Interviewer: Let's start with the two molecules. The target is a helix-turn-helix transcriptional regulator from Rhodobacterales, possibly a single domain of it, and the binder is a 75-residue minibinder.
Target sequence: MTTKPFGLFCPTSKACEVLNPRWTIQILGELSTGSTRFNDIKRGLPGISPTLLAKRLKEMQQNGLVERIDDPASGVIDYIRTEKAVELDPILEGLARWAQRNVSVDVALEDRDADVLMWTLRNRIVVDALPPGRTVVRFNFSDATSPASTYWLVVRPGVPVELCAADPGFDVDLFIETGVSVMTGIYLGRMSYGREIDSGRFFMSGDKRLEKTIGRWLRLSMYAGVEGLARAV
Starting design: MSAALEAMVRNAKTIPAILAALKIVRKVLDRVDRNRGLSPKERQRKRTYLIYLIRFLNRQLRQAREEEERERRRR

A model of the two together, with the target as the first chain:
């Protein structure tokens, strides 16, 4: 047993025994995006150690949230959500809406991890809203605490969006310069492109069509429209 | 049979239909894992395909839930 039970019988407390272990809910979120491979799950959660991810996945199997599909012939392992785990989706969505209304702006924007932000934004690119060729968008973050402060998204139809932390050598179509906290605030619907551009905290330079249409090709959080958010002053 | 399964998966557009498709694909995957009559190579090919369908359905489910959230806001 890797987690100590609470010793309580309330069903909410029992649910917490399954869901409280660090990263458990975040792993469920990553699996809900279609990831099934250990390395893909880890890439979506760059802050978790490989050792801890393995431990959590084993605990989640024991609790009936994840099924490990081991193919001895190929050595390939896939982790898939059980029906029990899929039932949690609307519950976790309710927690997210609650957090948007009830977690202060300061706490919500405390993390300055550009790697996490950029991986999230990579998954929110609407390729069909971009021109048919290659589109390269460079983000530079003045307040990054991660090893990299500059990232490239390389978008080509028919292939997965590439996220690079080293210069891929392509001409850049759109330069974005801002803070991790500002971009996160926009992503969560707590700040707006218009206001942050006017205040000088968000800058774009390059292809004017890409600038004008950023709200169409870069989707914000599904929770960005939750009403009643605490406003930044 | 495989074509019928794929058609059912690709036609699942509503949240209830996607959830039902996920349940069916998982049941088929469990049966493949337990079928001692399949060679290891046959099992691997079927697993790879069924896991691809599960990945696809999870993405579709998330899309459908995002659309539902947008509709809630307009009310």
């Amino acid at each position: 047993m890797t987690t100590k039970p609470f010793g309580l019988f309330c069903p909410t407390s029992k649910a917490c025994e399954v869901l409280n272990p660090r990263w458990t809910i975040q792993i469920l979120g990553e699996l809900s995006t279609g990831s099934t491979r250990f390395n893909d799950i880890k890439r979506g959660l760059p802050g978790i150690s490989p050792t801890l991810l393995a431990k959590r996945l084993k605990e989640m199997q024991q609790n009936g949230l994840v099924e490990r599909i081991d193919d001895p012939a190929s050595g390939v392992i896939d982790y898939i959500r059980t029906e029990k785990a899929v039932e949690l989706d609307p519950i976790l969505e309710g927690l997210a809406r609650w957090a948007q209304r009830n977690v202060s702006v300061d706490v919500a924007l405390e993390d300055r991890d550009a790697d996490v932000l950029m991986w999230t934004l990579r998954n929110r690119i609407v390729v069909d809203a971009l021109p048919p060729g290659r589109t390269v968008v460079r983000f530079n973050f003045s307040d990054a605490t991660s090893p990299a402060s500059t990232y490239w998204l390389v978008v080509r139809p028919g292939v997965p969006v590439e996220l690079c932390a080293a210069d891929p050598g392509f001409d850049v179509d759109l330069f974005i310069e801002t803070g991790v906290s500002v971009m996160t605030g926009i992503y969560l619907g707590r700040m707006s492109y218009g206001r942050e551009i006017d205040s000088g905290r968000f800058f774009m330079s390059g292809d004017k069509r890409l600038e004008k249409t950023i709200g169409r090709w870069l989707r914000l959080s599904m929770y960005a429209g939750v009403e009643g958010l605490a406003r930044a002053v | 049979m495989s074509a019928a399964l794929e058609a059912m998966v690709r036609n699942a557009k509503t949240i209830p239909a996607i959830l039902a498709a996920l349940k069916i694909v998982r049941k088929v995957l469990d049966r493949v894992d337990r079928n001692r009559g399949l060679s290891p190579k046959e099992r691997q090919r079927k697993r790879t395909y069924l896991i691809y369908l599960i990945r696809f359905l999870n993405r579709q489910l998330r899309q459908a839930r995002e659309e539902e959230e947008r509709e809630r806001r307009r009310r």
How does the starting design sit?

Designer: Its second and third helices lie against the target. On helix 2, the binder's R26 pairs with the target's E67, and L29 rests on the target's I69. Helix 3 does most of the work. Near its start, Q44 and R47 meet the target's D71. In the middle, I51 and I54 cover I69, D78 and I80, while R55 pairs with D78 and N58 hydrogen-bonds to R81. Towards its end, R65 pairs with the target's E93, E66 with R124 and R219, and E69 with R97. So the target offers a greasy strand edged with acids, plus a few arginines. Everything here, shapes and effects alike, comes from computed structures judged at the binding interface, not from measurements; whether any of these designs really binds is unknown.

Interviewer: Take E69, near the end of helix 3. Would E69->W make the binder better?

Designer: Probably, yes; the mutant is predicted to improve on the start. E69 pairs with the target's R97 and touches M222. W69 gives up that salt bridge and lies against R97 and V226 instead. Nearby, the binder's R73 gains a salt bridge with the target's E227. A broad aromatic side chain suits a nonpolar neighbor like V226, which may be the reason, though a lost charge pair counts the other way. W69 is carried forward.

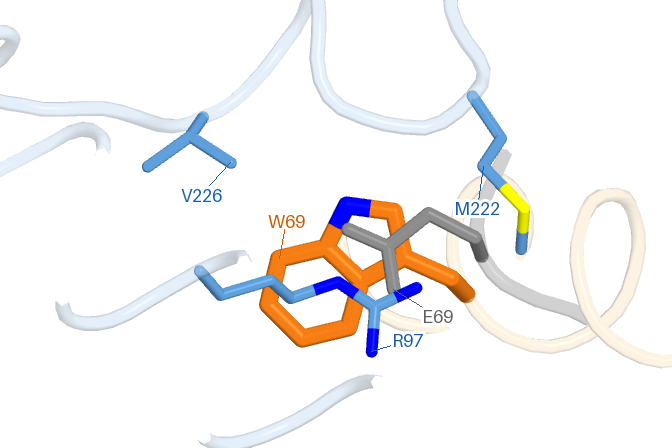
Close-up of E69->W, with the old side chain in gray, the new one in orange and the target's R97, M222 and V226 in blue. In every panel, a dashed line is a polar contact in that particular model; the text counts only contacts that most of the models share.

Interviewer: Now the middle of helix 3, where N58 hydrogen-bonds to the target's R81. After N58->L, does the binder bind the target more or less avidly?

Designer: Less avidly, it seems, and by a large margin. The prediction can't place this mutant with any confidence, so there are no new contacts worth reading. One likely factor is that leucine has no polar group to replace asparagine's hydrogen bond with R81. N58 stays.

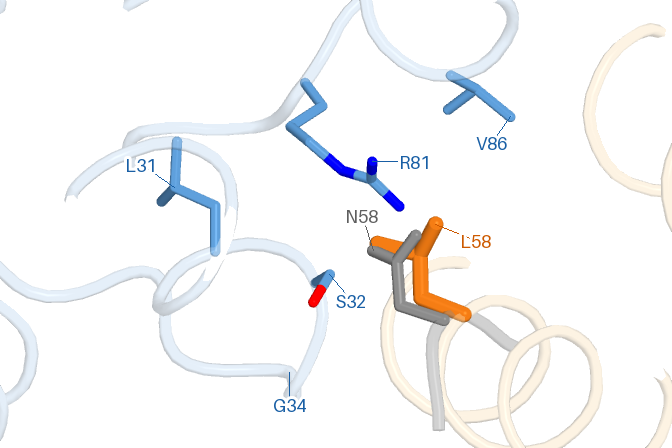
Close-up of N58->L, with the target's L31, S32, G34, R81 and V86.

Interviewer: R47 sits closer to the start of helix 3, beside the target's acidic D70 and D71. Does the R47->K variant bind the target more tightly than the best design so far does?

Designer: No, less tightly, according to the prediction. R47 hydrogen-bonds to the backbone of D70 and lies against D71. K47 keeps the hydrogen bond but loses the contact with D71. Over on helix 2, the binder's R26 also loses its salt bridge with E67 and its hydrogen bond to the backbone of R81. Both side chains are positive, so charge alone doesn't explain the drop; the smaller contact made by lysine may contribute. R47 stays.

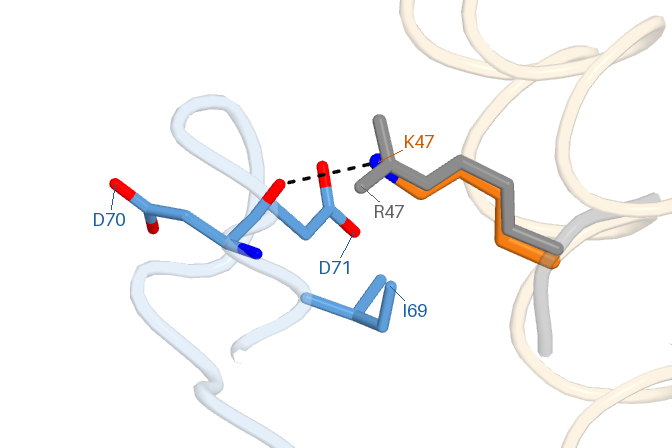
Close-up of R47->K, with the target's I69, D70 and D71.

Interviewer: Back to position 58, this time with a charge. Give me a call on N58->E: keep, cut, or indifferent?

Designer: Cut; predicted binding worsens a great deal. That is instructive, because E58 does form a salt bridge with the target's R81, where N58 had only a hydrogen bond. The cost shows up around it: the binder's R26 loses its pairing with E67, and R55 loses its pairing with D78. A plausible reading is that a negative charge here disturbs the neighboring arginines, so one new salt bridge doesn't pay for itself. N58 stays again.

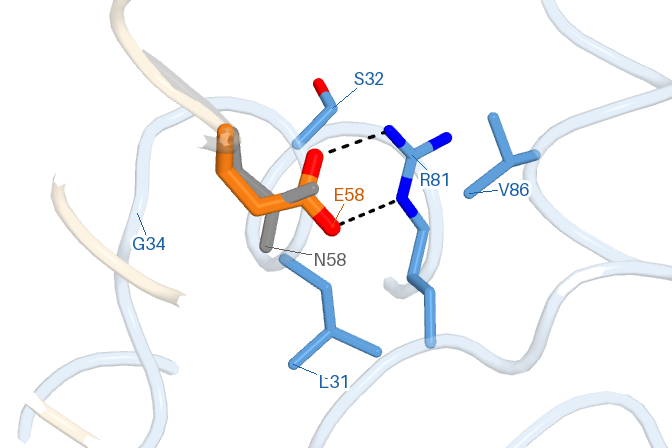
Close-up of N58->E, with the target's L31, S32, G34, R81 and V86.

Interviewer: Next door is R59, which only grazes the target's S32, T33 and G34. Would R59->D make the binder better?

Designer: Probably not; it looks much worse. D59 has no steady contact with the target, and the binder's R62 loses its hydrogen bond to S32 and its touch on M222. Since R59 contributes so little directly, the contacts don't really account for a fall this large. Reversing the charge may matter beyond the contacts, but that is a guess. R59 stays.

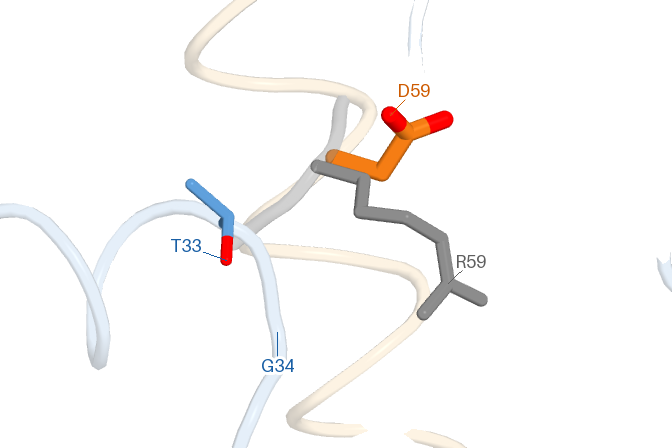
Close-up of R59->D, with the target's T33 and G34.

Interviewer: At the start of helix 3, Q44 lies against the target's D71 and S74. After Q44->S, does the binder bind the target more or less avidly?

Designer: More avidly, it seems. S44 is shorter and drops the contact with S74, but it makes a hydrogen bond with D71. A small polar side chain close to an acid can do that neatly, which is a reasonable explanation for the predicted gain. S44 joins W69 in the best design so far.

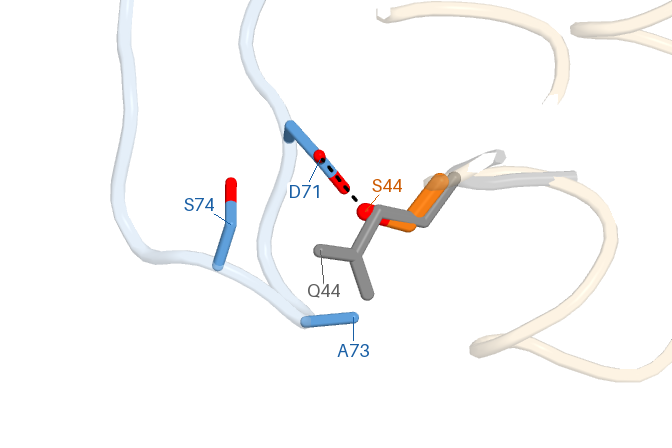
Close-up of Q44->S, with the target's D71, A73 and S74.

Interviewer: On helix 2, R26 faces the strand that carries the target's E67, I80 and R81. Does the R26->K variant bind the target more tightly than the best design so far does?

Designer: No, just as tightly, by the prediction. In the current model R26 rests on the target's T82. K26 settles against I80 instead and hydrogen-bonds to the backbone of R81. Lysine keeps the positive charge and a long, flexible chain, which probably explains why so little changes. The edit isn't carried forward.

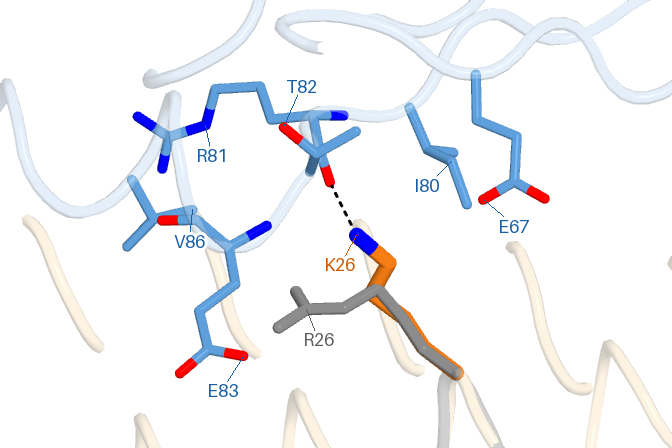
Close-up of R26->K, with the target's E67, I80, R81, T82, E83 and V86.

Interviewer: R65, late in helix 3, pairs with the target's E93 and lies against P90. Give me a call on R65->Y: keep, cut, or indifferent?

Designer: Cut; predicted binding worsens by a large margin. Y65 touches D89 but loses both the salt bridge with E93 and the contact with P90. The binder's W69 picks up contacts with E93 and M222, yet that doesn't rescue the mutant. The likely reason is charge: this patch of the target is acidic, and tyrosine is neutral. R65 stays.

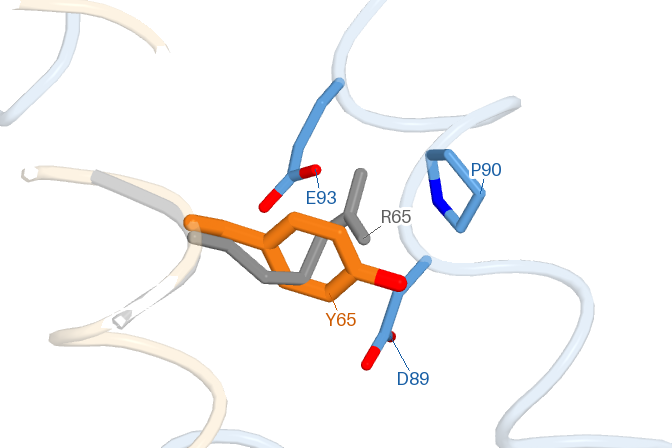
Close-up of R65->Y, with the target's D89, P90 and E93.

Interviewer: D33 is near the end of helix 2 and has only a faint contact with the target's I69. Would D33->M make the binder better?

Designer: Probably, yes. M33 lies properly against I69, one nonpolar side chain on another, where aspartate had little to offer. The binder's R47 shifts too, trading its salt bridge with D71 for one with D78, while I51 lets go of I69. The better match to I69 is the simplest inference for the predicted gain. M33 is carried forward with W69 and S44.

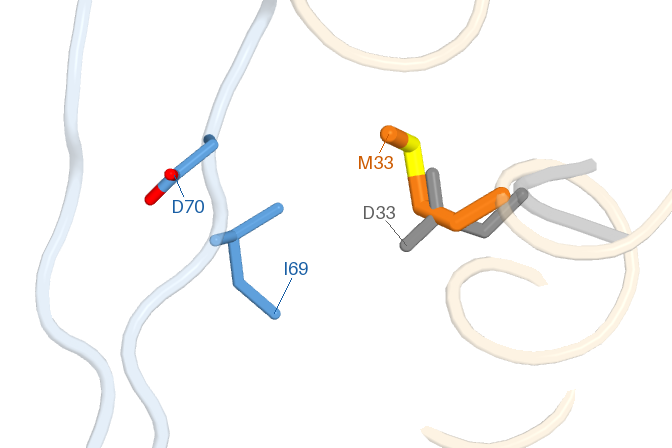
Close-up of D33->M, with the target's I69 and D70.

Interviewer: E66, on helix 3, pairs with the target's R124 and touches M222. After E66->F, does the binder bind the target more or less avidly?

Designer: Apparently neither; predicted binding looks unchanged. F66 keeps the contact with M222 but can't pair with R124, and the binder's R73 loses its contact with G225. Perhaps the aromatic ring's fit against methionine offsets the missing charge pair. E66 stays.

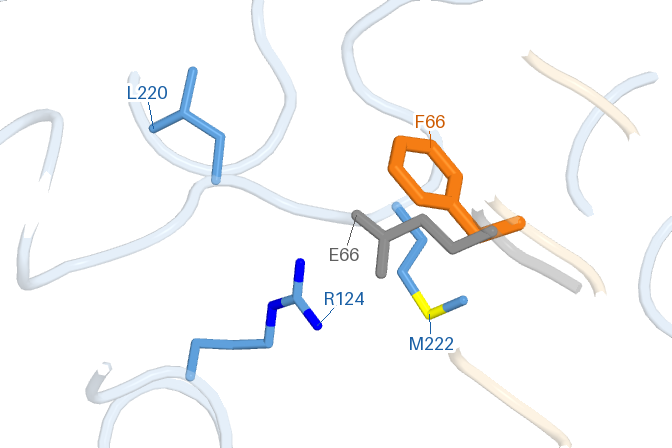
Close-up of E66->F, with the target's R124, L220 and M222.

Interviewer: I54 covers the target's I80 from the middle of helix 3. Does the I54->V variant bind the target more tightly than the best design so far does?

Designer: No, just as tightly, as far as the model can tell. V54 still lies against I80. Valine is slightly smaller but equally nonpolar, so the same kind of contact survives. I54 stays.

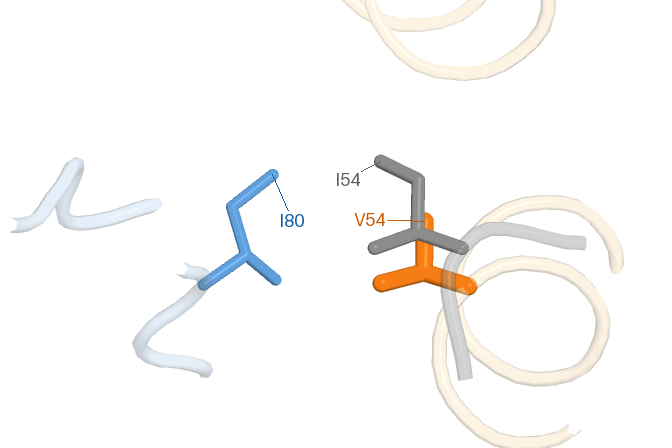
Close-up of I54->V, with the target's I80.

Interviewer: R47 has shifted since lysine was tried there, and now pairs with the target's D78. Give me a call on R47->K in this setting: keep, cut, or indifferent?

Designer: Indifferent; predicted binding is flat. This time K47 holds the salt bridge with D78, stays against I69 and D71, and hydrogen-bonds to the backbone of V76 in place of I69 and D70. The same edit looked worse before S44 and M33 were in place. A fair inference is that lysine suffices when it can reach D78, though the models can't say which of those two changes makes the difference. R47 stays.

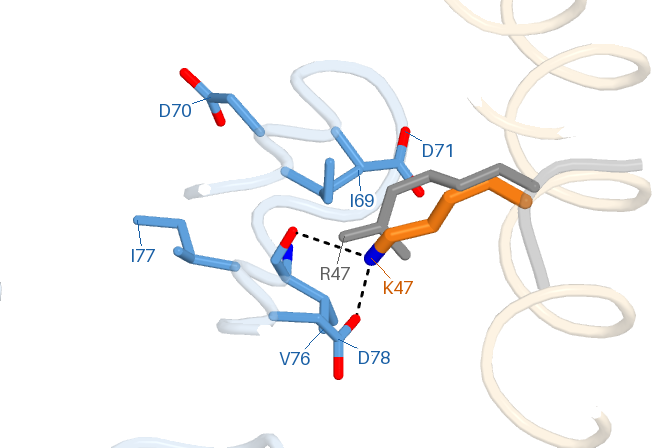
Close-up of R47->K in the newer background, with the target's I69, D70, D71, V76, I77 and D78.

Interviewer: R62 hydrogen-bonds to the target's S32 and lies against T33 and M222. Would R62->M make the binder better?

Designer: Probably not; it looks unchanged. M62 keeps only the contact with T33. Losing the hydrogen bond and the touch on M222 without a predicted penalty suggests that those contacts carry little weight here. R62 stays.

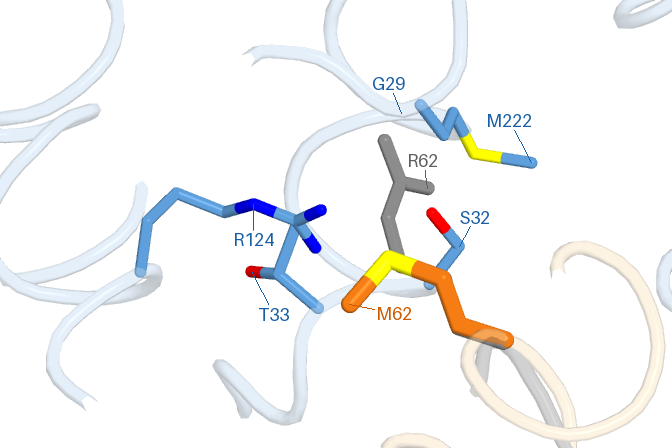
Close-up of R62->M, with the target's G29, S32, T33, R124 and M222.

Interviewer: R55 looks busy: a salt bridge with the target's D78, a hydrogen bond to T36, and the target's R37 uncomfortably close. After R55->G, does the binder bind the target more or less avidly?

Designer: Apparently neither; the prediction is level. G55 has no side chain and just grazes G34, so all of that is gone. In exchange, the binder's I51 regains I69 and R59 settles on T33. Removing R55 also removes its repulsion with R37, which may help balance the books. R55 stays.

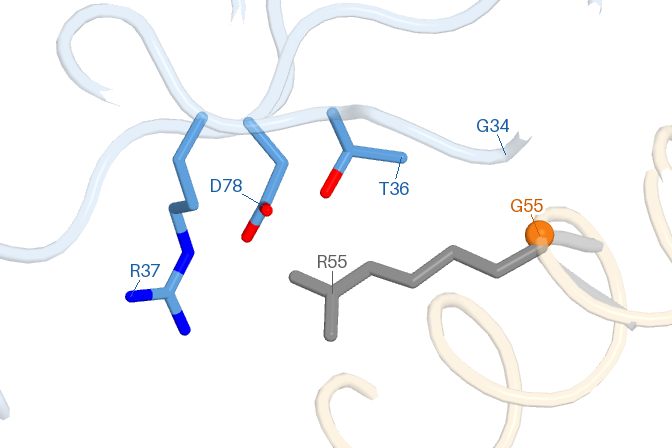
Close-up of R55->G, with the target's G34, T36, R37 and D78.

Interviewer: And W69, which now lies against the target's R97, G225 and V226. Does the W69->E variant bind the target more tightly than the best design so far does?

Designer: No, just as tightly, by the prediction. E69 recovers its salt bridge with R97 and its contact with M222, while giving up G225 and V226. So tryptophan's advantage in the starting design doesn't reappear here. Perhaps the charge pair and the aromatic contact are now worth about the same. W69 stays.

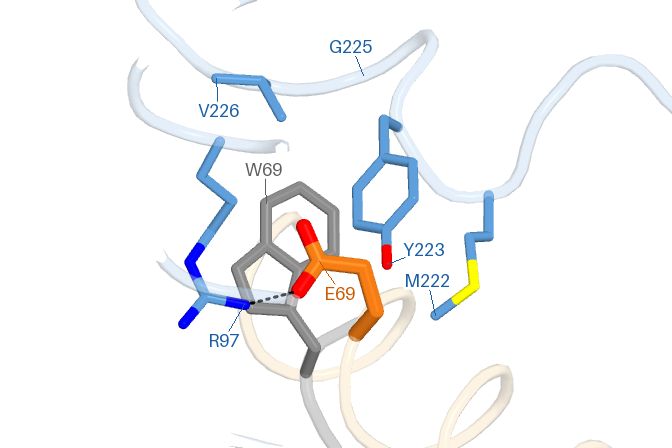
Close-up of W69->E, with the target's R97, M222, Y223, G225 and V226.

Interviewer: Where does that leave the best design overall?

Designer: With three edits to the start: E69->W, Q44->S and D33->M. It is predicted to be far better than the starting design, and its modelled interface is a confident one.
Final design: MSAALEAMVRNAKTIPAILAALKIVRKVLDRVMRNRGLSPKERSRKRTYLIYLIRFLNRQLRQAREEEWRERRRR

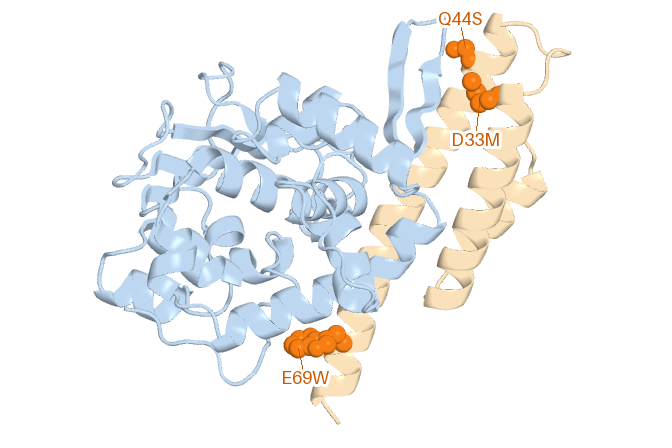
The whole final complex, with the target in pale blue, the binder in pale orange, and the changed side chains W69, S44 and M33 as orange spheres.

Interviewer: So what does this target want from a binder?

Designer: The predictions favor matching each patch in kind. Against the target's acidic D89 and E93, keep a positive charge at binder position 65; neutral tyrosine looks far worse. At 47, near D70, D71 and D78, arginine is the safer choice, with lysine equal only in the later background. At 26, either arginine or lysine serves.

Against the greasy strand, use nonpolar side chains: methionine at 33 for I69, and isoleucine or valine at 54 for I80. L29 and I51 appear to do similar work, though no edit tests them. At 44, a small polar serine suits D71.

Position 58 is the strictest. Keep asparagine facing R81, and avoid both leucine and glutamate, even though glutamate gains a salt bridge. Avoid aspartate at 59 as well, though the contacts don't fully show why.

Other places are forgiving. Position 69 takes tryptophan or glutamate in the final setting, and 55, 62 and 66 each tolerate the one replacement tried, despite visible contacts lost. The broader lesson is that counting contacts isn't enough: what a side chain does to its neighbors, and which other edits are already present, can change the predicted result.